The target was an archaeal 16S rRNA aminocarboxypropyltransferase.

Target sequence: MKKQIDKDYHLHIFHAKQCDPKKCTGKKMARFELARIFDKVQKIPRGSILLDPMAKQALSPADKHEQNITVLDCSWETVEEVFPHLMRLHLQHRALPYLVATNPVNFGRPFKLTSVEAFAAALYILGNKKQAEKILSKFNWGHVFLDMNKEPLEDYSKAKDSNEIIKIQSEYM

Starting minibinder: QSEAIKKYEELMELIEELMKKTTDEDVYYPLTDVFEFLASEFEKLSKKGDDDRAMRMLKAVPKFLRIFLND

Co-folded model of the target and the binder:
């Protein structure tokens, strides 16, 4: 029996510099008040989940009680520059498991999710499927992400912890 | 699988035709990404006998293509 999360997660975007409007989903999310966007690392909520592709721990339903989720919407070079500051914020670093991007820039590429896809995946795994659908609804291609990744997202959302997420993802890779 | 194979072949032919018609590299290379993704994933899903995922993928890709090509 699935337990539905009634309360929306708080979505935060660390955004560095300008982005190509076709590639940057974070600014659109902020315009629709779906996420908070900022260019100062200090504005990231203390203890937030940070979606970090370099993290050793995968995001899992065990993380469901942290209401803040942060993404880094910037280049790899910028991530390296700010990484020491990020470590001082005591964030909960989590990698998203294997999922396939369906945004126009990286269609078909594993792990190459744009910001709205990363948030939607996180929300789905943490049990708030309604919020995942809501944020994706602002993008005409957004429903393709859930259609393409339905089975892995459902399996990930039922996992107990990071270790189970890692086992599940190997079945899809 | 018979229905899935037919849809797969039709979709791959469509993508190849679209790649031939475009002179825009910003359209061509994403189409090659779609083509390579479909070839790899359909083979994987067919070997697993996962018809539901295969059909879902084959229905999702045309939706993406219509959106991508109109933007």
């Amino acid at each position: 029996m699935k337990k539905q999360i009634d309360k929306d997660y708080h979505l935060h975007i660390f955004h560095a510099k300008q982005c190509d409007p076709k590639k940057c989903t974070g600014k659109k999310m902020a315009r629709f008040e779906l996420a908070r966007i900022f260019d100062k690392v200090q504005k990231i909520p203390r203890g937030s989940i940070l979606l970090d592709p370099m993290a050793k721990q995968a995001l899992s339903p065990a993380d469901k009680h942290e209401q803040n989720i942060t993404v880094l919407d910037c280049s790899w070079e910028t991530v390296e520059e700010v990484f020491p500051h990020l470590m001082r914020l005591h964030l909960q670093h989590r990698a998203l498991p294997y999922l396939v991007a369906t945004n126009p820039v990286n269609f078909g590429r594993p792990f190459k999710l744009t910001s709205v896809e990363a948030f939607a995946a996180a929300l789905y795994i943490l049990g708030n499927k309604k919020q995942a659908e809501k944020i994706l609804s602002k993008f005409n291609w957004g429903h393709v992400f859930l259609d393409m990744n339905k089975e892995p997202l459902e399996d990930y959302s039922k996992a107990k912890d990071s270790n189970e997420i890692i086992k599940i993802q190997s079945e899809y890779m | 699988q018979s229905e899935a194979i037919k849809k797969y072949e039709e979709l791959m032919e469509l993508i190849e035709e679209l790649m031939k018609k475009t002179t825009d590299e910003d359209v061509y290379y994403p189409l090659t990404d779609v083509f390579e993704f479909l070839a790899s994933e359909f083979e994987k899903l067919s070997k697993k006998g996962d018809d539901d995922r295969a059909m879902r993928m084959l229905k999702a890709v045309p939706k993406f293509l219509r959106i991508f090509l109109n933007d």

Every structure and binding outcome here came from computation, and none was measured.

## Variant 1: R56E

We begin with R56E, which was expected to hurt binding. In the binder's third helix, R56 had formed a salt bridge with target E151, while lying close to the like charge of target K150. The variant could not be placed reliably, so we can only infer that glutamate was repelled by E151. The starting design remained the incumbent.

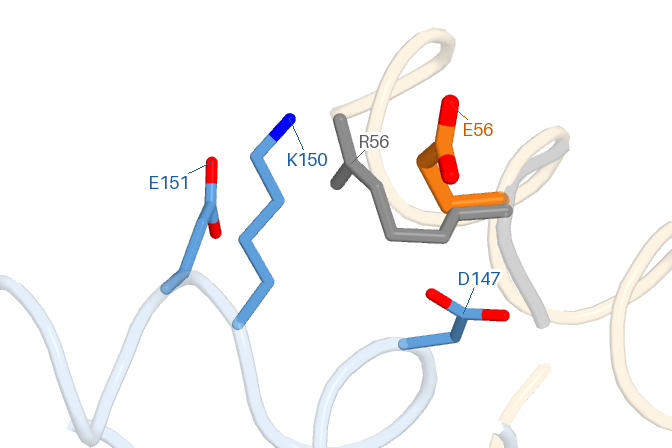
R56E beside target D147, K150 and E151, with the old side chain gray, the new one orange and target residues blue. In every panel, a dashed line is a polar contact in that particular model; the description keeps to bonds found in a majority of the models.

## Variant 2: D33N/K63E

Together, D33N/K63E were expected to help. Binder position 33, in helix 2, traded a salt bridge with target R109 for a hydrogen bond to the backbone of target V105. Position 63, in helix 3, traded its salt bridge with target D147 for a hydrogen bond to target H143. Binder F68 also settled against target P104. We cannot credit either substitution alone, and both were carried forward.

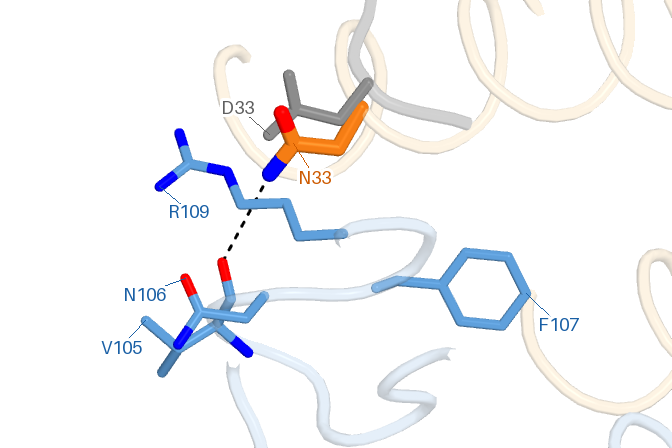
D33N with target V105, N106, F107 and R109.

## Variant 3: K48M/R56E

Against the new incumbent, K48M/R56E was expected to hurt, and it was dropped. In helix 2, binder K48 had hydrogen-bonded to the backbone of target E171, which methionine merely grazed. Binder E56 lost the salt bridge to target E151 and found no lasting partner. That fits charge repulsion again, although either loss could have mattered.

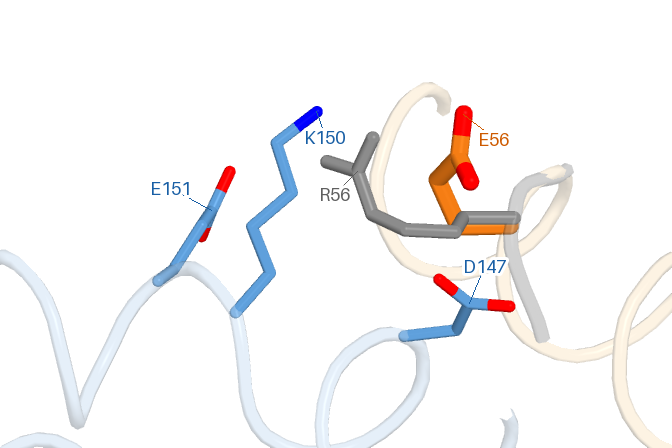
R56E near target D147, K150 and E151.

## Variant 4: D26N/V61L

D26N/V61L was expected to hurt badly, so the incumbent stayed. Binder D26, in helix 2, had made a salt bridge with target K22, and V61, in helix 3, had rested against target F107. Perhaps the lost charge mattered, or the larger leucine crowded the ring, but no trustworthy arrangement emerged to tell us.

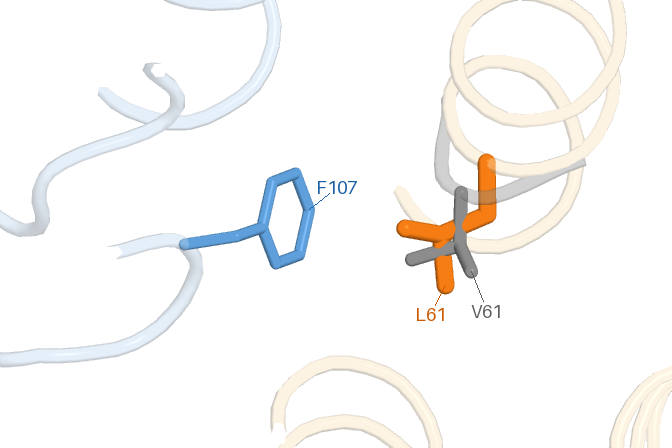
V61L beside target F107.

## Variant 5: D26E/K44Y

The pair D26E/K44Y was expected to hurt and was not kept. Notice that binder E26 retained its charge yet lost the salt bridge to target K22, suggesting that side-chain length mattered. Further along helix 2, tyrosine replaced lysine's hydrogen bond to the target backbone at Y172 with bonds at E171 and M173. These new bonds did not make the variant better.

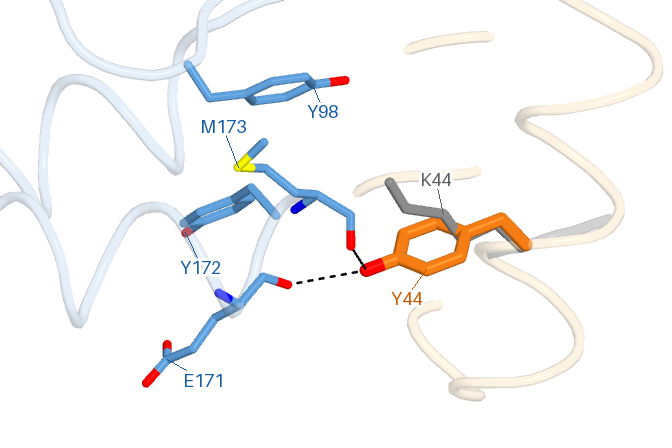
K44Y with target Y98, E171, Y172 and M173.

## Variant 6: Y29H/I67A

Next came Y29H/I67A, which was expected to help and became the incumbent. Binder position 29, in helix 2, had no stable contact before or after. In helix 3, alanine still lay against target N140 and W141. Binder F64 now reached W141 and binder N33 met target F107, though binder K48 lost its backbone bond. A smaller residue at 67 may have let the helix seat closer, but that substitution was never tested alone.

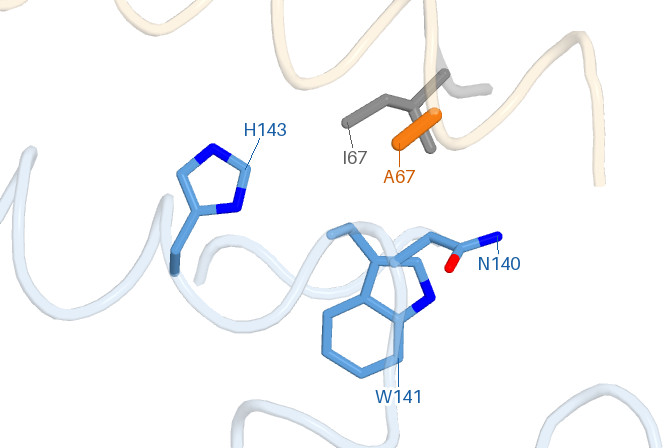
I67A beside target N140, W141 and H143.

## Variant 7: N33S/R53L

N33S/R53L was expected to hurt considerably and was discarded. The shorter serine lost the hydrogen bond to target V105 and only brushed target F107. In helix 3, leucine gave up arginine's contacts with target E151 and Y172, while binder R56 drew away from target K150. Both helices lost contacts, so the blame cannot be assigned to one.

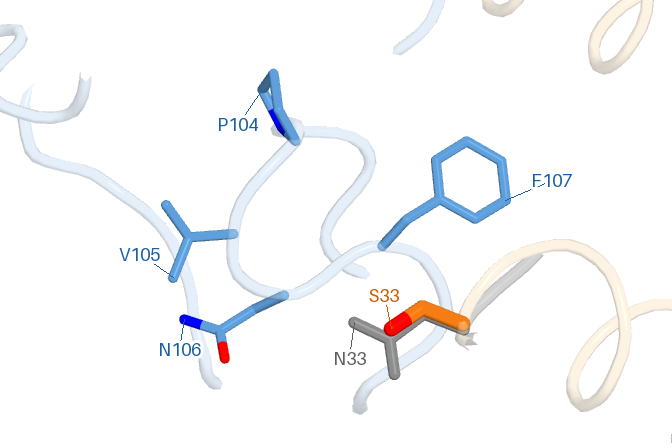
N33S with target P104, V105, N106 and F107.

## Variant 8: D26P/N33D

D26P/N33D was also expected to hurt a great deal. Aspartate at binder position 33 recovered the salt bridge with target R109, but abandoned target V105 and F107. Binder P30 and V61 lost their packing against target P104 and F107, respectively, although binder K48 regained its bond. D26 had only skimmed target K23 in this incumbent, but proline, lacking a backbone hydrogen-bond donor, might have disturbed helix 2. Neither substitution was kept.

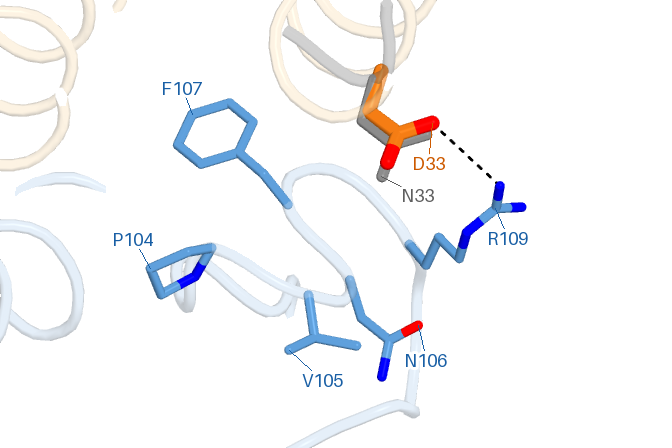
N33D with target V105, F107 and R109.

## Variant 9: P30V/V34M

P30V/V34M was expected to make little difference, and the incumbent stood. These helix 2 positions kept their partners, 30 against target P104 and 34 against target F107. Around them came gains, including a bond from binder H29 to the backbone of target V105, and losses, including the contacts of binder N33 and F37 with F107. This hydrophobic patch apparently tolerated modest nonpolar replacements.

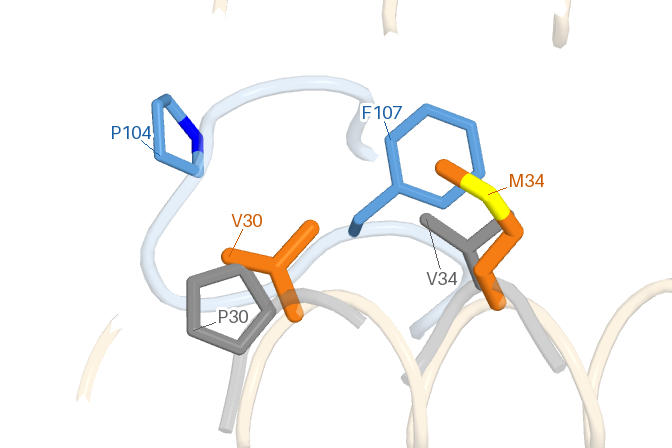
P30V/V34M beside target P104 and F107.

## Variant 10: F68R

On its own, F68R was expected to hurt severely, and it was rejected. Near the end of helix 3, binder F68 had leaned on target P104, a typical pairing of an aromatic ring with proline. With arginine, the modelled complex was unreliable. A likely explanation is that a charged, flexible side chain suited this nonpolar surface poorly.

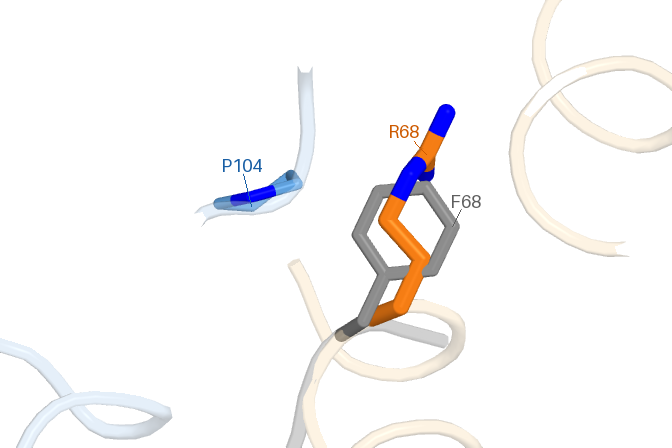
F68R next to target P104.

## Variant 11: E63K/F64Q

E63K/F64Q was expected to hurt greatly and left the incumbent in place. Binder E63 had hydrogen-bonded to target H143, while its neighbour F64 nestled among target P104, F107, W141 and V144. No dependable placement was found. Recall that the starting design had tolerated K63, so we might suspect the polar glutamine in that hydrophobic cluster, without being able to prove it.

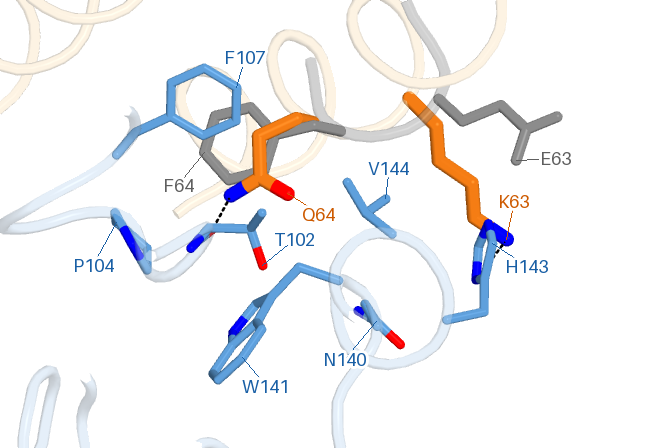
E63K/F64Q among target P104, F107, W141, H143 and V144.

## Variant 12: F64I

The single substitution F64I was expected to hurt sharply and was set aside. Isoleucine still touched target F107, W141 and V144, but no longer reached P104. The losses spread: binder P30, F37 and R53 stopped packing against target P104, V100 and E151, respectively. Being hydrophobic was evidently not enough, and the broad, flat ring may have set the seating of the whole binder.

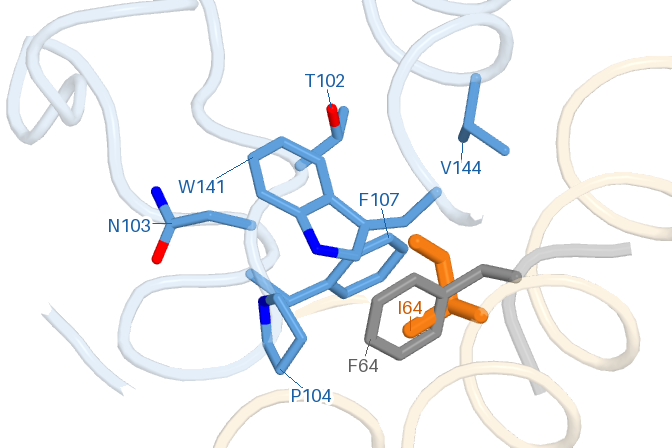
F64I among target P104, F107, W141 and V144.

## Variant 13: K44R

Back in helix 2, K44R was expected to help, and it joined the incumbent. By this point the lysine had only glancing contact with target Y172 and M173. Arginine hydrogen-bonded to the backbone of Y172, and binder K48 recovered its bond to the backbone of target E171. Arginine's longer reach and extra donors plausibly suited the carbonyls at this end of the target chain.

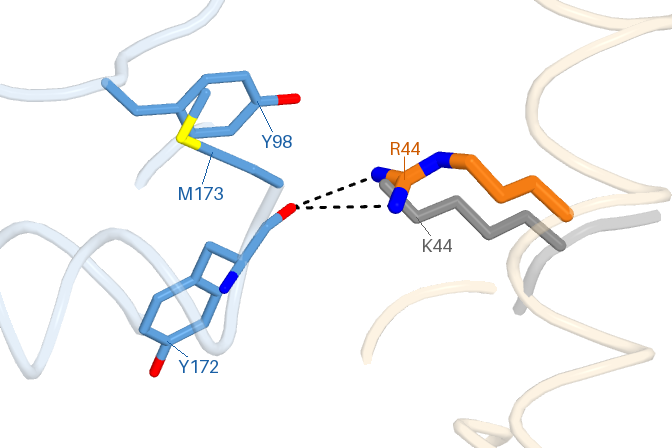
K44R with target Y98, Y172 and M173.

## Variant 14: V34W

V34W was expected to hurt badly and went no further. Binder V34 had sat against target F107, and with tryptophan the binder's position became uncertain. Since the variant containing M34 had been tolerated, the site probably had room for a flexible chain but not for a rigid double ring.

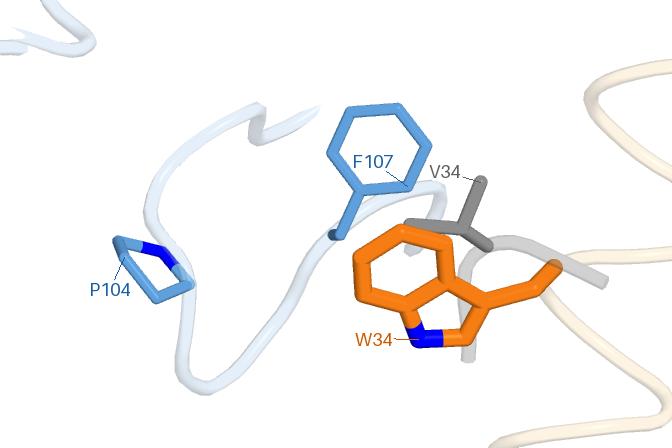
V34W beside target P104 and F107.

## Variant 15: R44I

R44I was expected to hurt, so arginine stayed. Isoleucine's side chain cannot donate a hydrogen bond, and the link to target Y172 vanished. So did binder K48's bond to target E171, along with the packing of binder F37 and R53 against target V100 and E151. This supports the idea that a long donor at 44 steadied the surrounding interface.

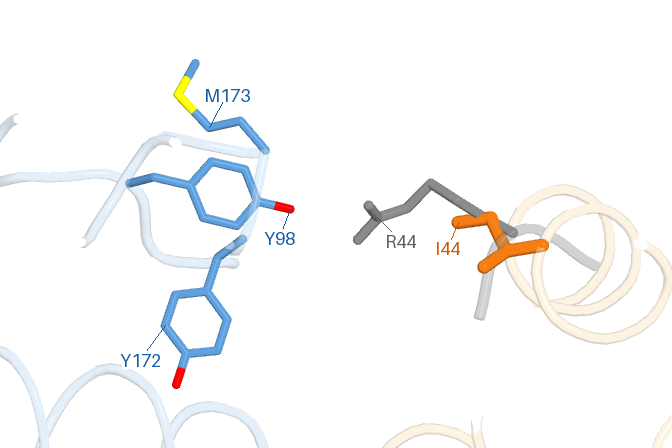
R44I near target Y98, Y172 and M173.

## Variant 16: R56T

R56T was expected to help and was carried forward. Threonine replaced the salt bridge to target E151 with a hydrogen bond, fitted against target M148 and K150, and removed the positive charge beside that lysine. Binder R53 now formed a salt bridge with E151 and a hydrogen bond to the M148 backbone, and binder A60 met target D147. Compare this with glutamate: between opposite target charges, a small, neutral, polar residue seemed to suit better than either charge.

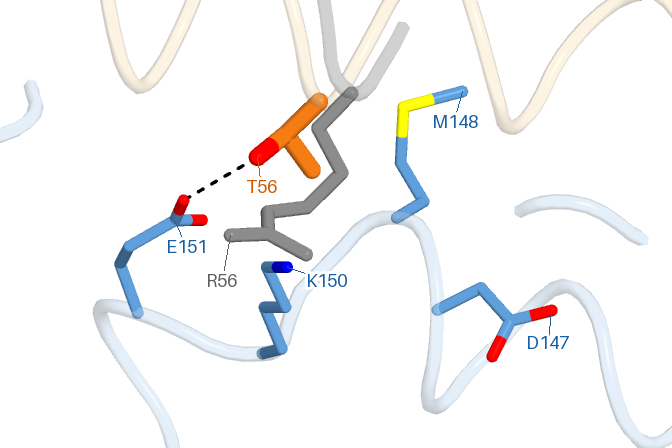
R56T with target D147, M148, K150 and E151.

## Variant 17: E17Q/M57I

E17Q/M57I was expected to leave binding about the same and was not adopted. Binder position 17, in helix 1, had no persistent target contact in either form. In helix 3, isoleucine preserved methionine's nonpolar contact with target M148, while binder T56 lost touch with target K150 at no evident overall cost.

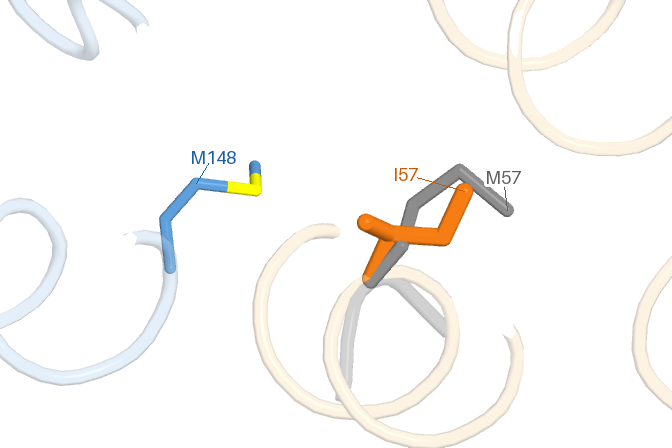
M57I beside target M148.

## The resulting design

The best design was therefore variant 16, carrying Y29H/D33N/K44R/R56T/K63E/I67A. It was predicted to bind far better than the start, with a confidently modelled interface.

Final sequence: QSEAIKKYEELMELIEELMKKTTDEDVYHPLTNVFEFLASEFERLSKKGDDDRAMTMLKAVPEFLRAFLND

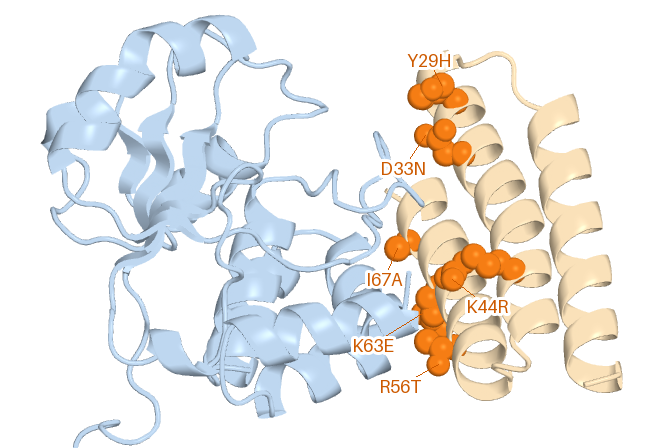
The whole final complex, with the target pale blue, the binder pale orange and side chains that differ from the start as orange spheres.

So what did this target want? The predictions favored a hydrophobic centre, with binder F64 among target P104, F107, W141 and V144, binder F68 on P104, and binder F37 across target V100, F107, G108 and M148. Modest nonpolar residues at binder positions 30, 34, 57 and 61 surrounded those rings, and alanine sufficed at 67.

Around that centre, they favored hydrogen bonds to the target backbone, from binder N33 to V105, R44 to Y172 and M173, and K48 to E171. Target E151 was best served by binder R53 with a neutral T56, and target K22 paired with binder D26.

They argued against replacing the rings at binder positions 64 and 68, and against tryptophan at 34, glutamate at 56 or isoleucine at 44. Changes to binder D26, N33, K48, R53 and V61 also deserved caution, though those fared poorly only in pairs, leaving their individual effects unresolved.